# Nanobody substitutions against a bacterial BrnT family toxin

The starting design is a nanobody that sits against a bacterial BrnT family toxin using CDR2, CDR3 and one face of its framework. The structures and binding effects described here are all computed, not measured.

Target: MADFQNDEGHLEFTWDPNKATSNESKHGVSFEEASTVFRDPLARIFDNEIHSIEEPREIIIGHSTRNRLLLVCFTERGNKPHIFSARPATRRERQDYERHTWL

Starting design: EVQLLESGGGLVQPGGSLRLSCAASGFTLNEDELSWVRQAPGKGPEWVSGIEGDDNDTYYADSVKGRFTISRDNSKNTLYLQMNSLRAEDTAVYYCARVKRLRYGYQILYRGQGTLVTVSS

Here is the predicted structure of the unmutated complex.
Amino acid sequence: MADFQNDEGHLEFTWDPNKATSNESKHGVSFEEASTVFRDPLARIFDNEIHSIEEPREIIIGHSTRNRLLLVCFTERGNKPHIFSARPATRRERQDYERHTWL
Amino acid sequence: EVQLLESGGGLVQPGGSLRLSCAASGFTLNEDELSWVRQAPGKGPEWVSGIEGDDNDTYYADSVKGRFTISRDNSKNTLYLQMNSLRAEDTAVYYCARVKRLRYGYQILYRGQGTLVTVSS
């Protein structure tokens, strides 16, 4: 299993530039901002086992460096997370996140 | 037993400075990633800053860049947060945390009890 971190301990990311543009137009979230969620030690990661068999997709929920709670969909490609989509959390998702977040 | 103990909080005027300390015991700081997290009254927790154990690279939330400096002194097993140009929105309980690198990011292993910073006129 490939390590997502480089020799300096930084996460490196990939994404499709066309998807990044459409995601920002639709949701107001750049994939650069979305990538900062992975630095949030309060973030929570979930996988979808059914989709992971066919195309492994995972979801991270956490705060960006702009302090927005985002839901970021990604998968491992090569040695790096590959971001597919990102959007702000809904009110229900925020409530569920806050109910389970370590204080 | 692993423990983290924050200190240095208090009441300060806007524009002022404080230095927070986090004394670690039960593990050696120089091998682990460490973070400061804060929680303002009535709000959820917010990551503030992190420092990597192996190359001393530092990271900051956009709201504190240029004003806060994270550092550590391995001889004292102590993590610091120098906070300058403080603003009312920096009012919060500040926690230091030991974090573990994961394949996808980071996970808090331990945090202290926190130290309160109040920025008010």

Numbering is sequential along each chain, not by an antibody scheme. Binder W47, V99, Y106 and I108 gather around target P41, while binder V37, P45 and I108 meet target L42. CDR2 lies along target E8, G9, H10 and R39, and CDR3 reaches target F4 and F74. Each mutant is built from the running best, initially this design, and compared with it. Below, residues belong to the binder unless marked as the target's.

## D57E and V99F

Q: What happens when an acid is lengthened and a valine becomes aromatic?

A: D57E with V99F gives a predicted loss. D57 hydrogen-bonds to target H10 near the like-charged target E8, and V99 rests on target P41. The mutant cannot be placed reliably, so charge repulsion and crowding are only possible explanations.

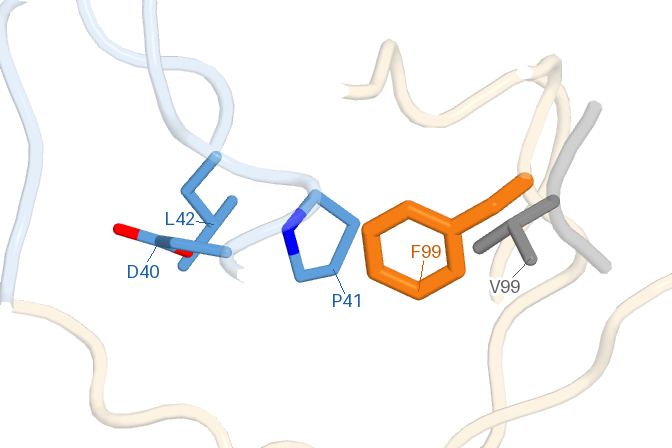
V99F overlaid on the earlier pose near target D40, P41 and L42, with the old side chain gray, the new orange and target residues blue. The close-ups each come from a single predicted structure, whose polar contacts are dashed; the text goes by what most predictions agree on, which may be fewer bonds.

## Y59A and G105L

Q: How does trimming CDR2 while enlarging CDR3 fare?

A: With Y59A and G105L, the modelled interaction gets much weaker. Alanine removes the ring lying against target R39. Leucine replaces a flexible glycine that grazes target L11 and F38. No dependable pose emerges, and either substitution could be responsible.

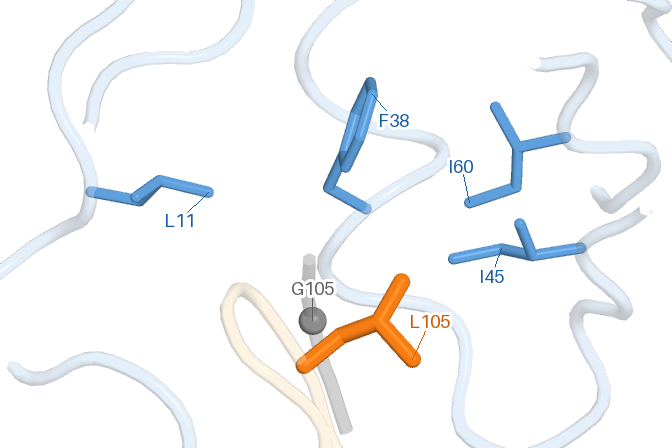
G105L near target L11, F38, I45 and I60.

## D54S and R103S

Q: What follows from replacing two charged residues with serine?

A: D54S with R103S is predicted to be strongly deleterious. D54 has no consistent partner, whereas R103 lies against target F4. Losing that long side chain is the likelier cause, although the mutant's placement is uncertain.

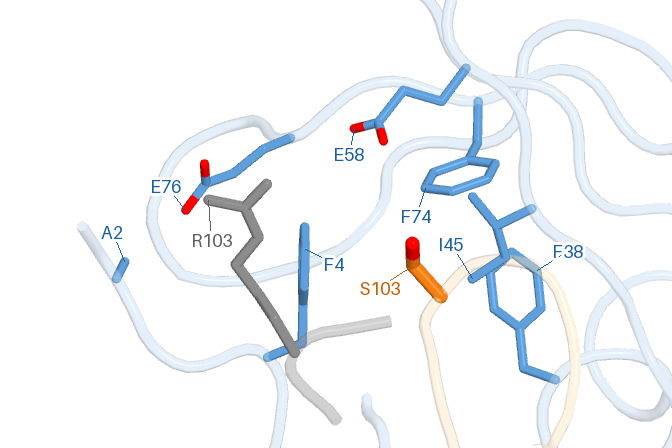
R103S overlaid on the earlier pose near target F4, E58 and E76.

## E52K and R101N

Q: What does reversing one charge and removing another do?

A: E52K with R101N is far less likely to bind, by the model. E52 contacts target G9, and R101 hydrogen-bonds to target Q5. The new contacts are unresolved, but asparagine may lack the reach, and lysine may be unwelcome near target R39.

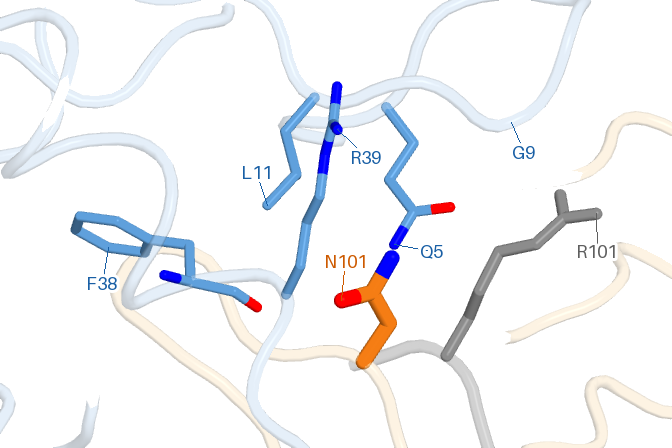
R101N overlaid on the earlier pose near target Q5, G9 and L11.

## V99L and Y106I

Q: How do two aliphatic replacements fare around target P41?

A: V99L with Y106I brings a large predicted loss. Both original residues touch target P41, and Y106 also meets target R39 and hydrogen-bonds to the backbone of target G9. Isoleucine has neither ring nor hydroxyl, which may explain the result, though no reliable structure confirms it.

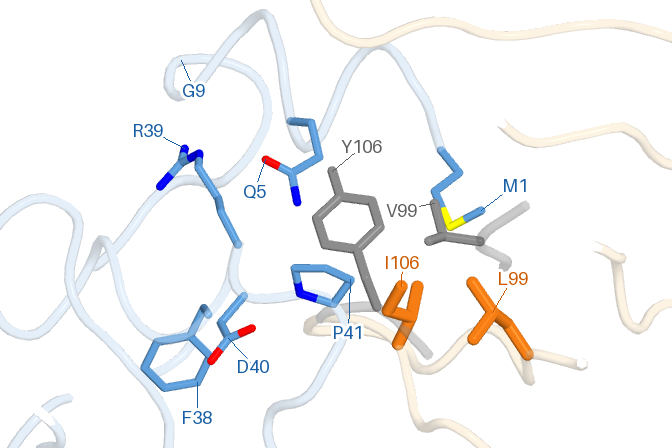
Y106I and V99L near target G9, R39 and P41.

## D55S and I108T

Q: What is the effect of two small hydroxyl side chains?

A: D55S with I108T is predicted to weaken binding. D55 only brushes target E8, but I108 sits among target P41, L42 and W102. Threonine probably suits that hydrophobic patch less well, although the mutant has no settled pose.

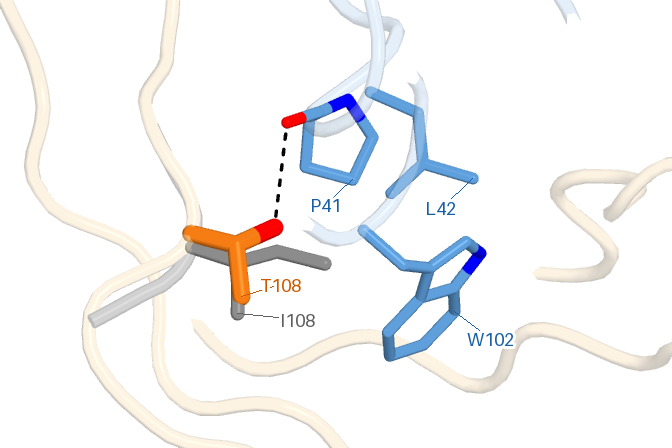
I108T overlaid on the earlier pose near target P41, L42 and W102.

## E52L and R103K

Q: What if an acid turns hydrophobic and one base replaces another?

A: E52L with R103K gives a predicted gain and becomes the running best. Where arginine lay against target F4, K103 forms a salt bridge with target E76. Position 52 shifts from target G9 to target R39. Elsewhere, V37 and Y95 pick up target L103, and R101 meets target H10. The new charge pair plausibly helps, but its share is not isolated.

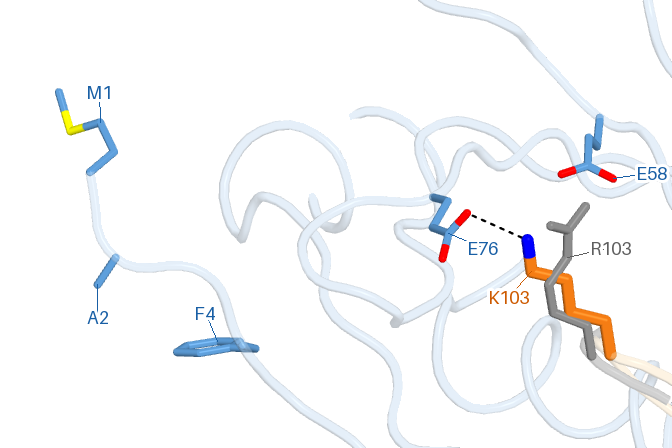
R103K near target F4, E58 and E76.

## L52E and G105Y

Q: What comes of restoring the glutamate while turning a glycine into tyrosine?

A: The modelled interaction gets stronger with L52E and G105Y, and both are carried forward. E52 replaces leucine's packing against target R39 with a salt bridge and also touches target H10. Y105 reaches the hydrophobic target I45, where glycine only skimmed the surface. Y106 gains a hydrogen bond to target R39, while R111 loses one to the backbone of target L103. Charge pairing and added packing may both contribute.

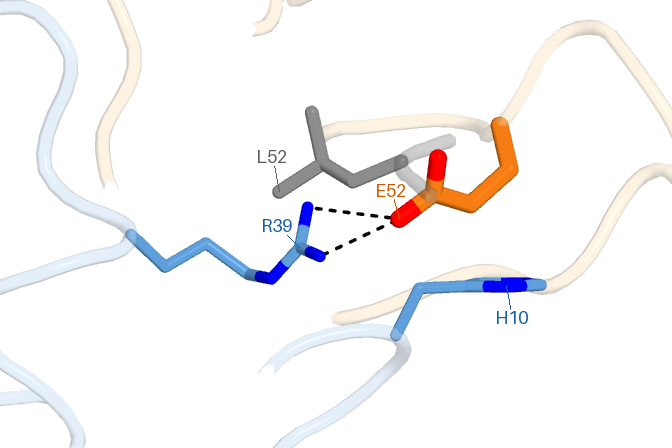
L52E near target H10 and R39.

## D57Y and V99L

Q: How does a ring in CDR2 combine with a slightly longer aliphatic in CDR3?

A: D57Y with V99L is predicted to be beneficial and becomes the running best. Y57 trades aspartate's hydrogen bond to target H10 for packing against target G9, whose exposed backbone can accommodate a flat ring. L99 keeps the contact with target P41, though Y106 loses its own. W47 adds target D40 and T65, and R111 regains its hydrogen bond, so the benefit may be spread across the interface.

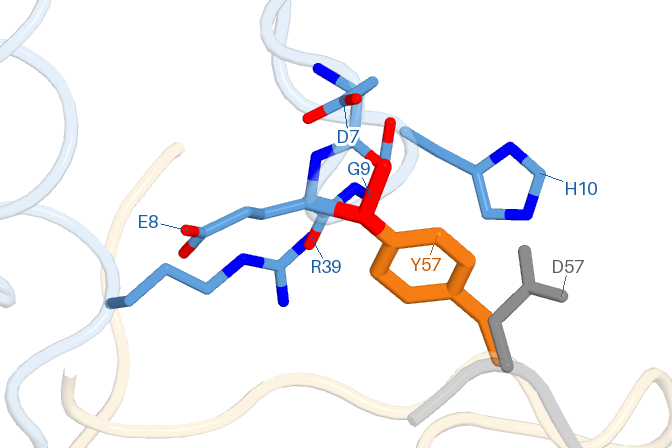
D57Y near target E8, G9 and H10.

## Y57N and R101Y

Q: What happens when CDR2 gives up a tyrosine and CDR3 acquires one?

A: Y57N with R101Y is less likely to bind, by the model. Y101 lies against target H10 and L11, which arginine only grazed, and hydrogen-bonds to the former's backbone. N57, however, retains little contact with target G9. The lost ring packing may outweigh the additions.

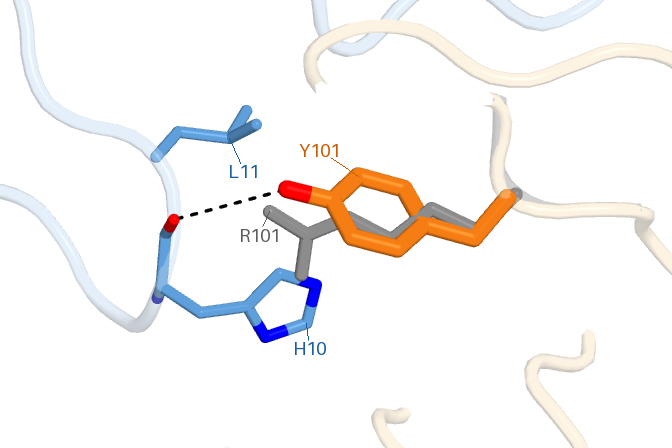
R101Y near target H10 and L11.

## Y104F and Q107I

Q: What does making CDR3 less polar do?

A: Y104F with Q107I is predicted to weaken binding sharply. Y104 rests against target F74, E76 and P81, while Q107 scarcely reaches target P41. The hydroxyl may matter, or the branched isoleucine may disturb the loop. Without a trustworthy pose, the contacts do not explain so large an effect.

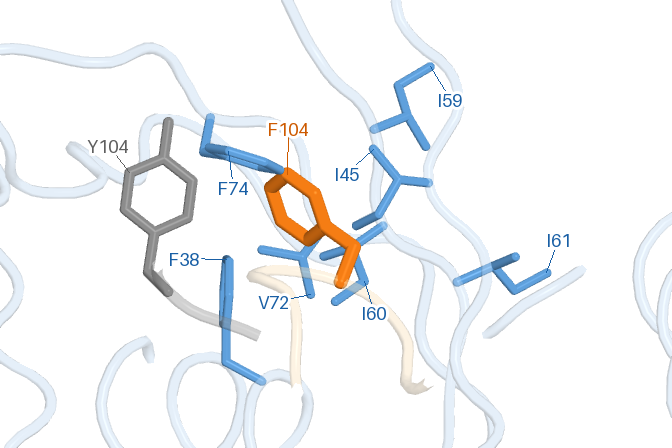
Y104F overlaid on the earlier pose near target F38, I45 and F74.

## E52W and Y104I

Q: How do a bulky ring at 52 and a branched chain at 104 fare?

A: A predicted loss follows E52W and Y104I. W52 touches target H10 and L11 but gives up the salt bridge to target R39. I104 keeps tyrosine's partners and adds target N79 and K80. Touching more residues apparently does not replace the charge pair, the aromatic ring, or both.

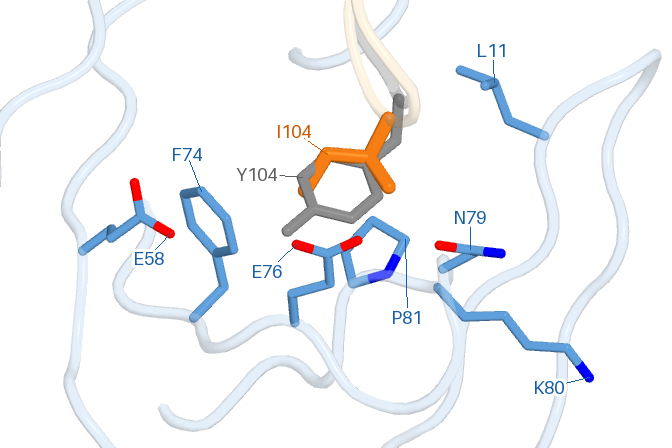
Y104I near target F74, E76, N79, K80 and P81.

## E52V and Y106H

Q: What if two neighbours of target R39 become smaller?

A: With E52V and Y106H, the modelled interaction gets weaker. Target R39 loses its salt bridge with E52 and its hydrogen bond and packing with Y106. Both replacements make only glancing contacts. A new hydrogen bond from Y104 to target E76 seems insufficient to compensate.

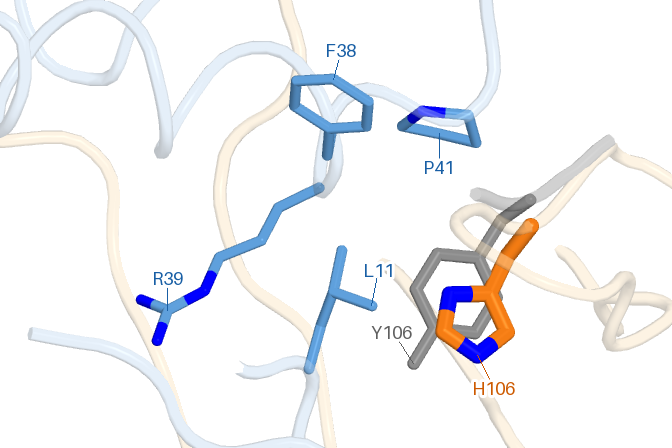
Y106H near target F38, R39 and P41.

## Y59L and Y104L

Q: What results when two tyrosines become leucines?

A: Y59L with Y104L is predicted to be strongly deleterious. L59 still meets target R39, and L104 keeps target F74, E76 and P81 while adding target K80. W47 loses target D40. These modest changes explain little, though flat rings may fit these surfaces better than branched chains.

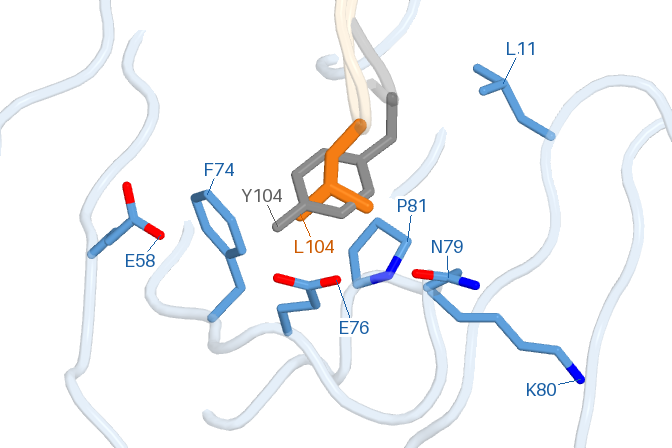
Y104L near target F74, E76, K80 and P81.

## E52D and Y104W

Q: How does a shorter acid combine with a larger ring?

A: E52D with Y104W is predicted to be roughly neutral, and the running best stays. D52 exchanges the salt bridge to target R39 for a hydrogen bond to target H10. W104 leaves target F74, keeps target E76 and P81, and adds target F38, N79 and K80. Both substitutions may be tolerated, or their effects may cancel.

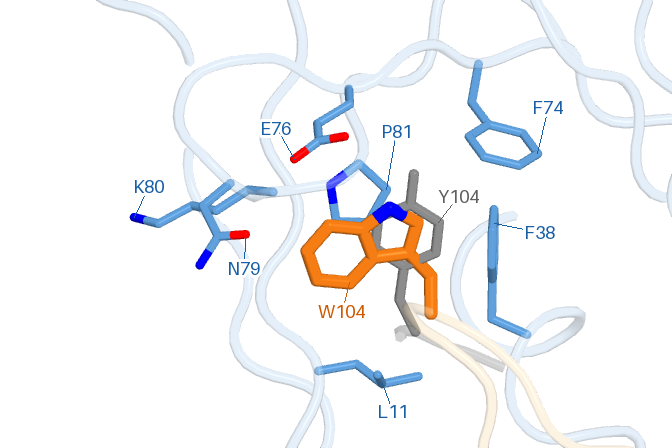
Y104W near target F38, F74, E76 and P81.

## Y57N and I108Y

Q: What follows from an amide at 57 and a ring at 108?

A: Y57N with I108Y gives a large predicted loss. N57 hydrogen-bonds to target H10 instead of covering target G9. Position 108 moves from target L42 to target W102, and V37, Y95 and R111 all lose contacts with target L103. The larger ring may displace the target's tail from the framework.

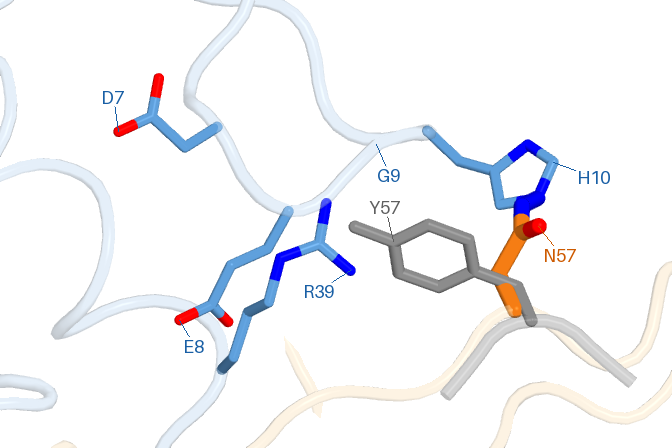
Y57N near target E8, G9 and H10.

## L99N and Y105I

Q: What if position 99 turns polar and position 105 aliphatic?

A: L99N with Y105I is predicted to weaken binding. N99 hardly reaches target P41, which leucine covered, while I105 still meets target I45. D62 gains a hydrogen bond to target T65. Poorer nonpolar packing on the proline is a plausible cause, though the missing ring may also matter.

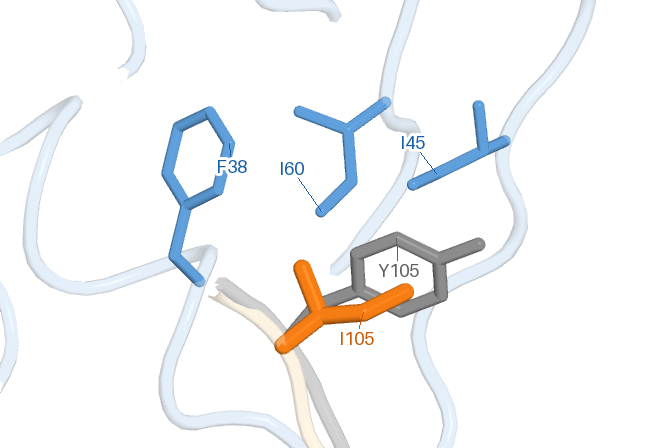
Y105I near target F38, I45 and I60.

## The overall best and what the target wants

The best design carries D57Y, V99L, R103K and G105Y. By the model, it is far more likely to bind than the start, with moderate confidence in its interface.

Final design: EVQLLESGGGLVQPGGSLRLSCAASGFTLNEDELSWVRQAPGKGPEWVSGIEGDDNYTYYADSVKGRFTISRDNSKNTLYLQMNSLRAEDTAVYYCARLKRLKYYYQILYRGQGTLVTVSS

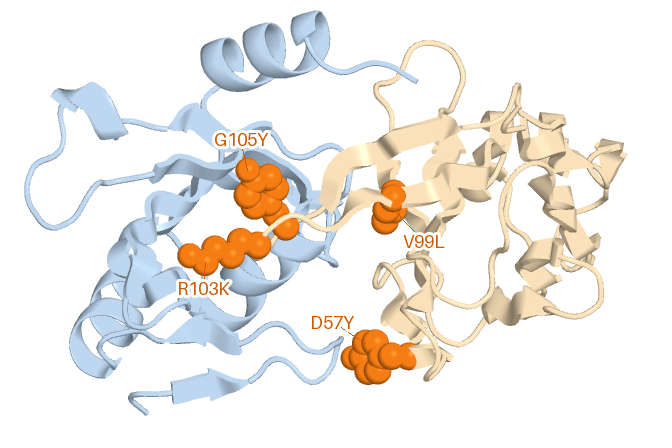
The final complex, with the target pale blue, the binder pale orange and side chains that differ from the start as orange spheres.

Because the substitutions come in pairs, preferences at single positions remain inferences. The predictions favor aliphatic residues at 99 and 108 against target P41 and L42, supported by W47 and by framework contacts from V37, P45, Y95 and R111 to target L103. They favor complementary charges, with E52 facing target R39 and K103 facing target E76. They also favor tyrosines at 57 against target G9, at 59 and 106 around target R39, and at 105 against target I45, plus tyrosine or possibly tryptophan at 104.

The predictions disfavor mutants that replace the tyrosines at 59 or 106, make 104 aliphatic, put a positive charge at 52, cut 103 down to serine, or place polar or bulky aromatic side chains at 99 or 108.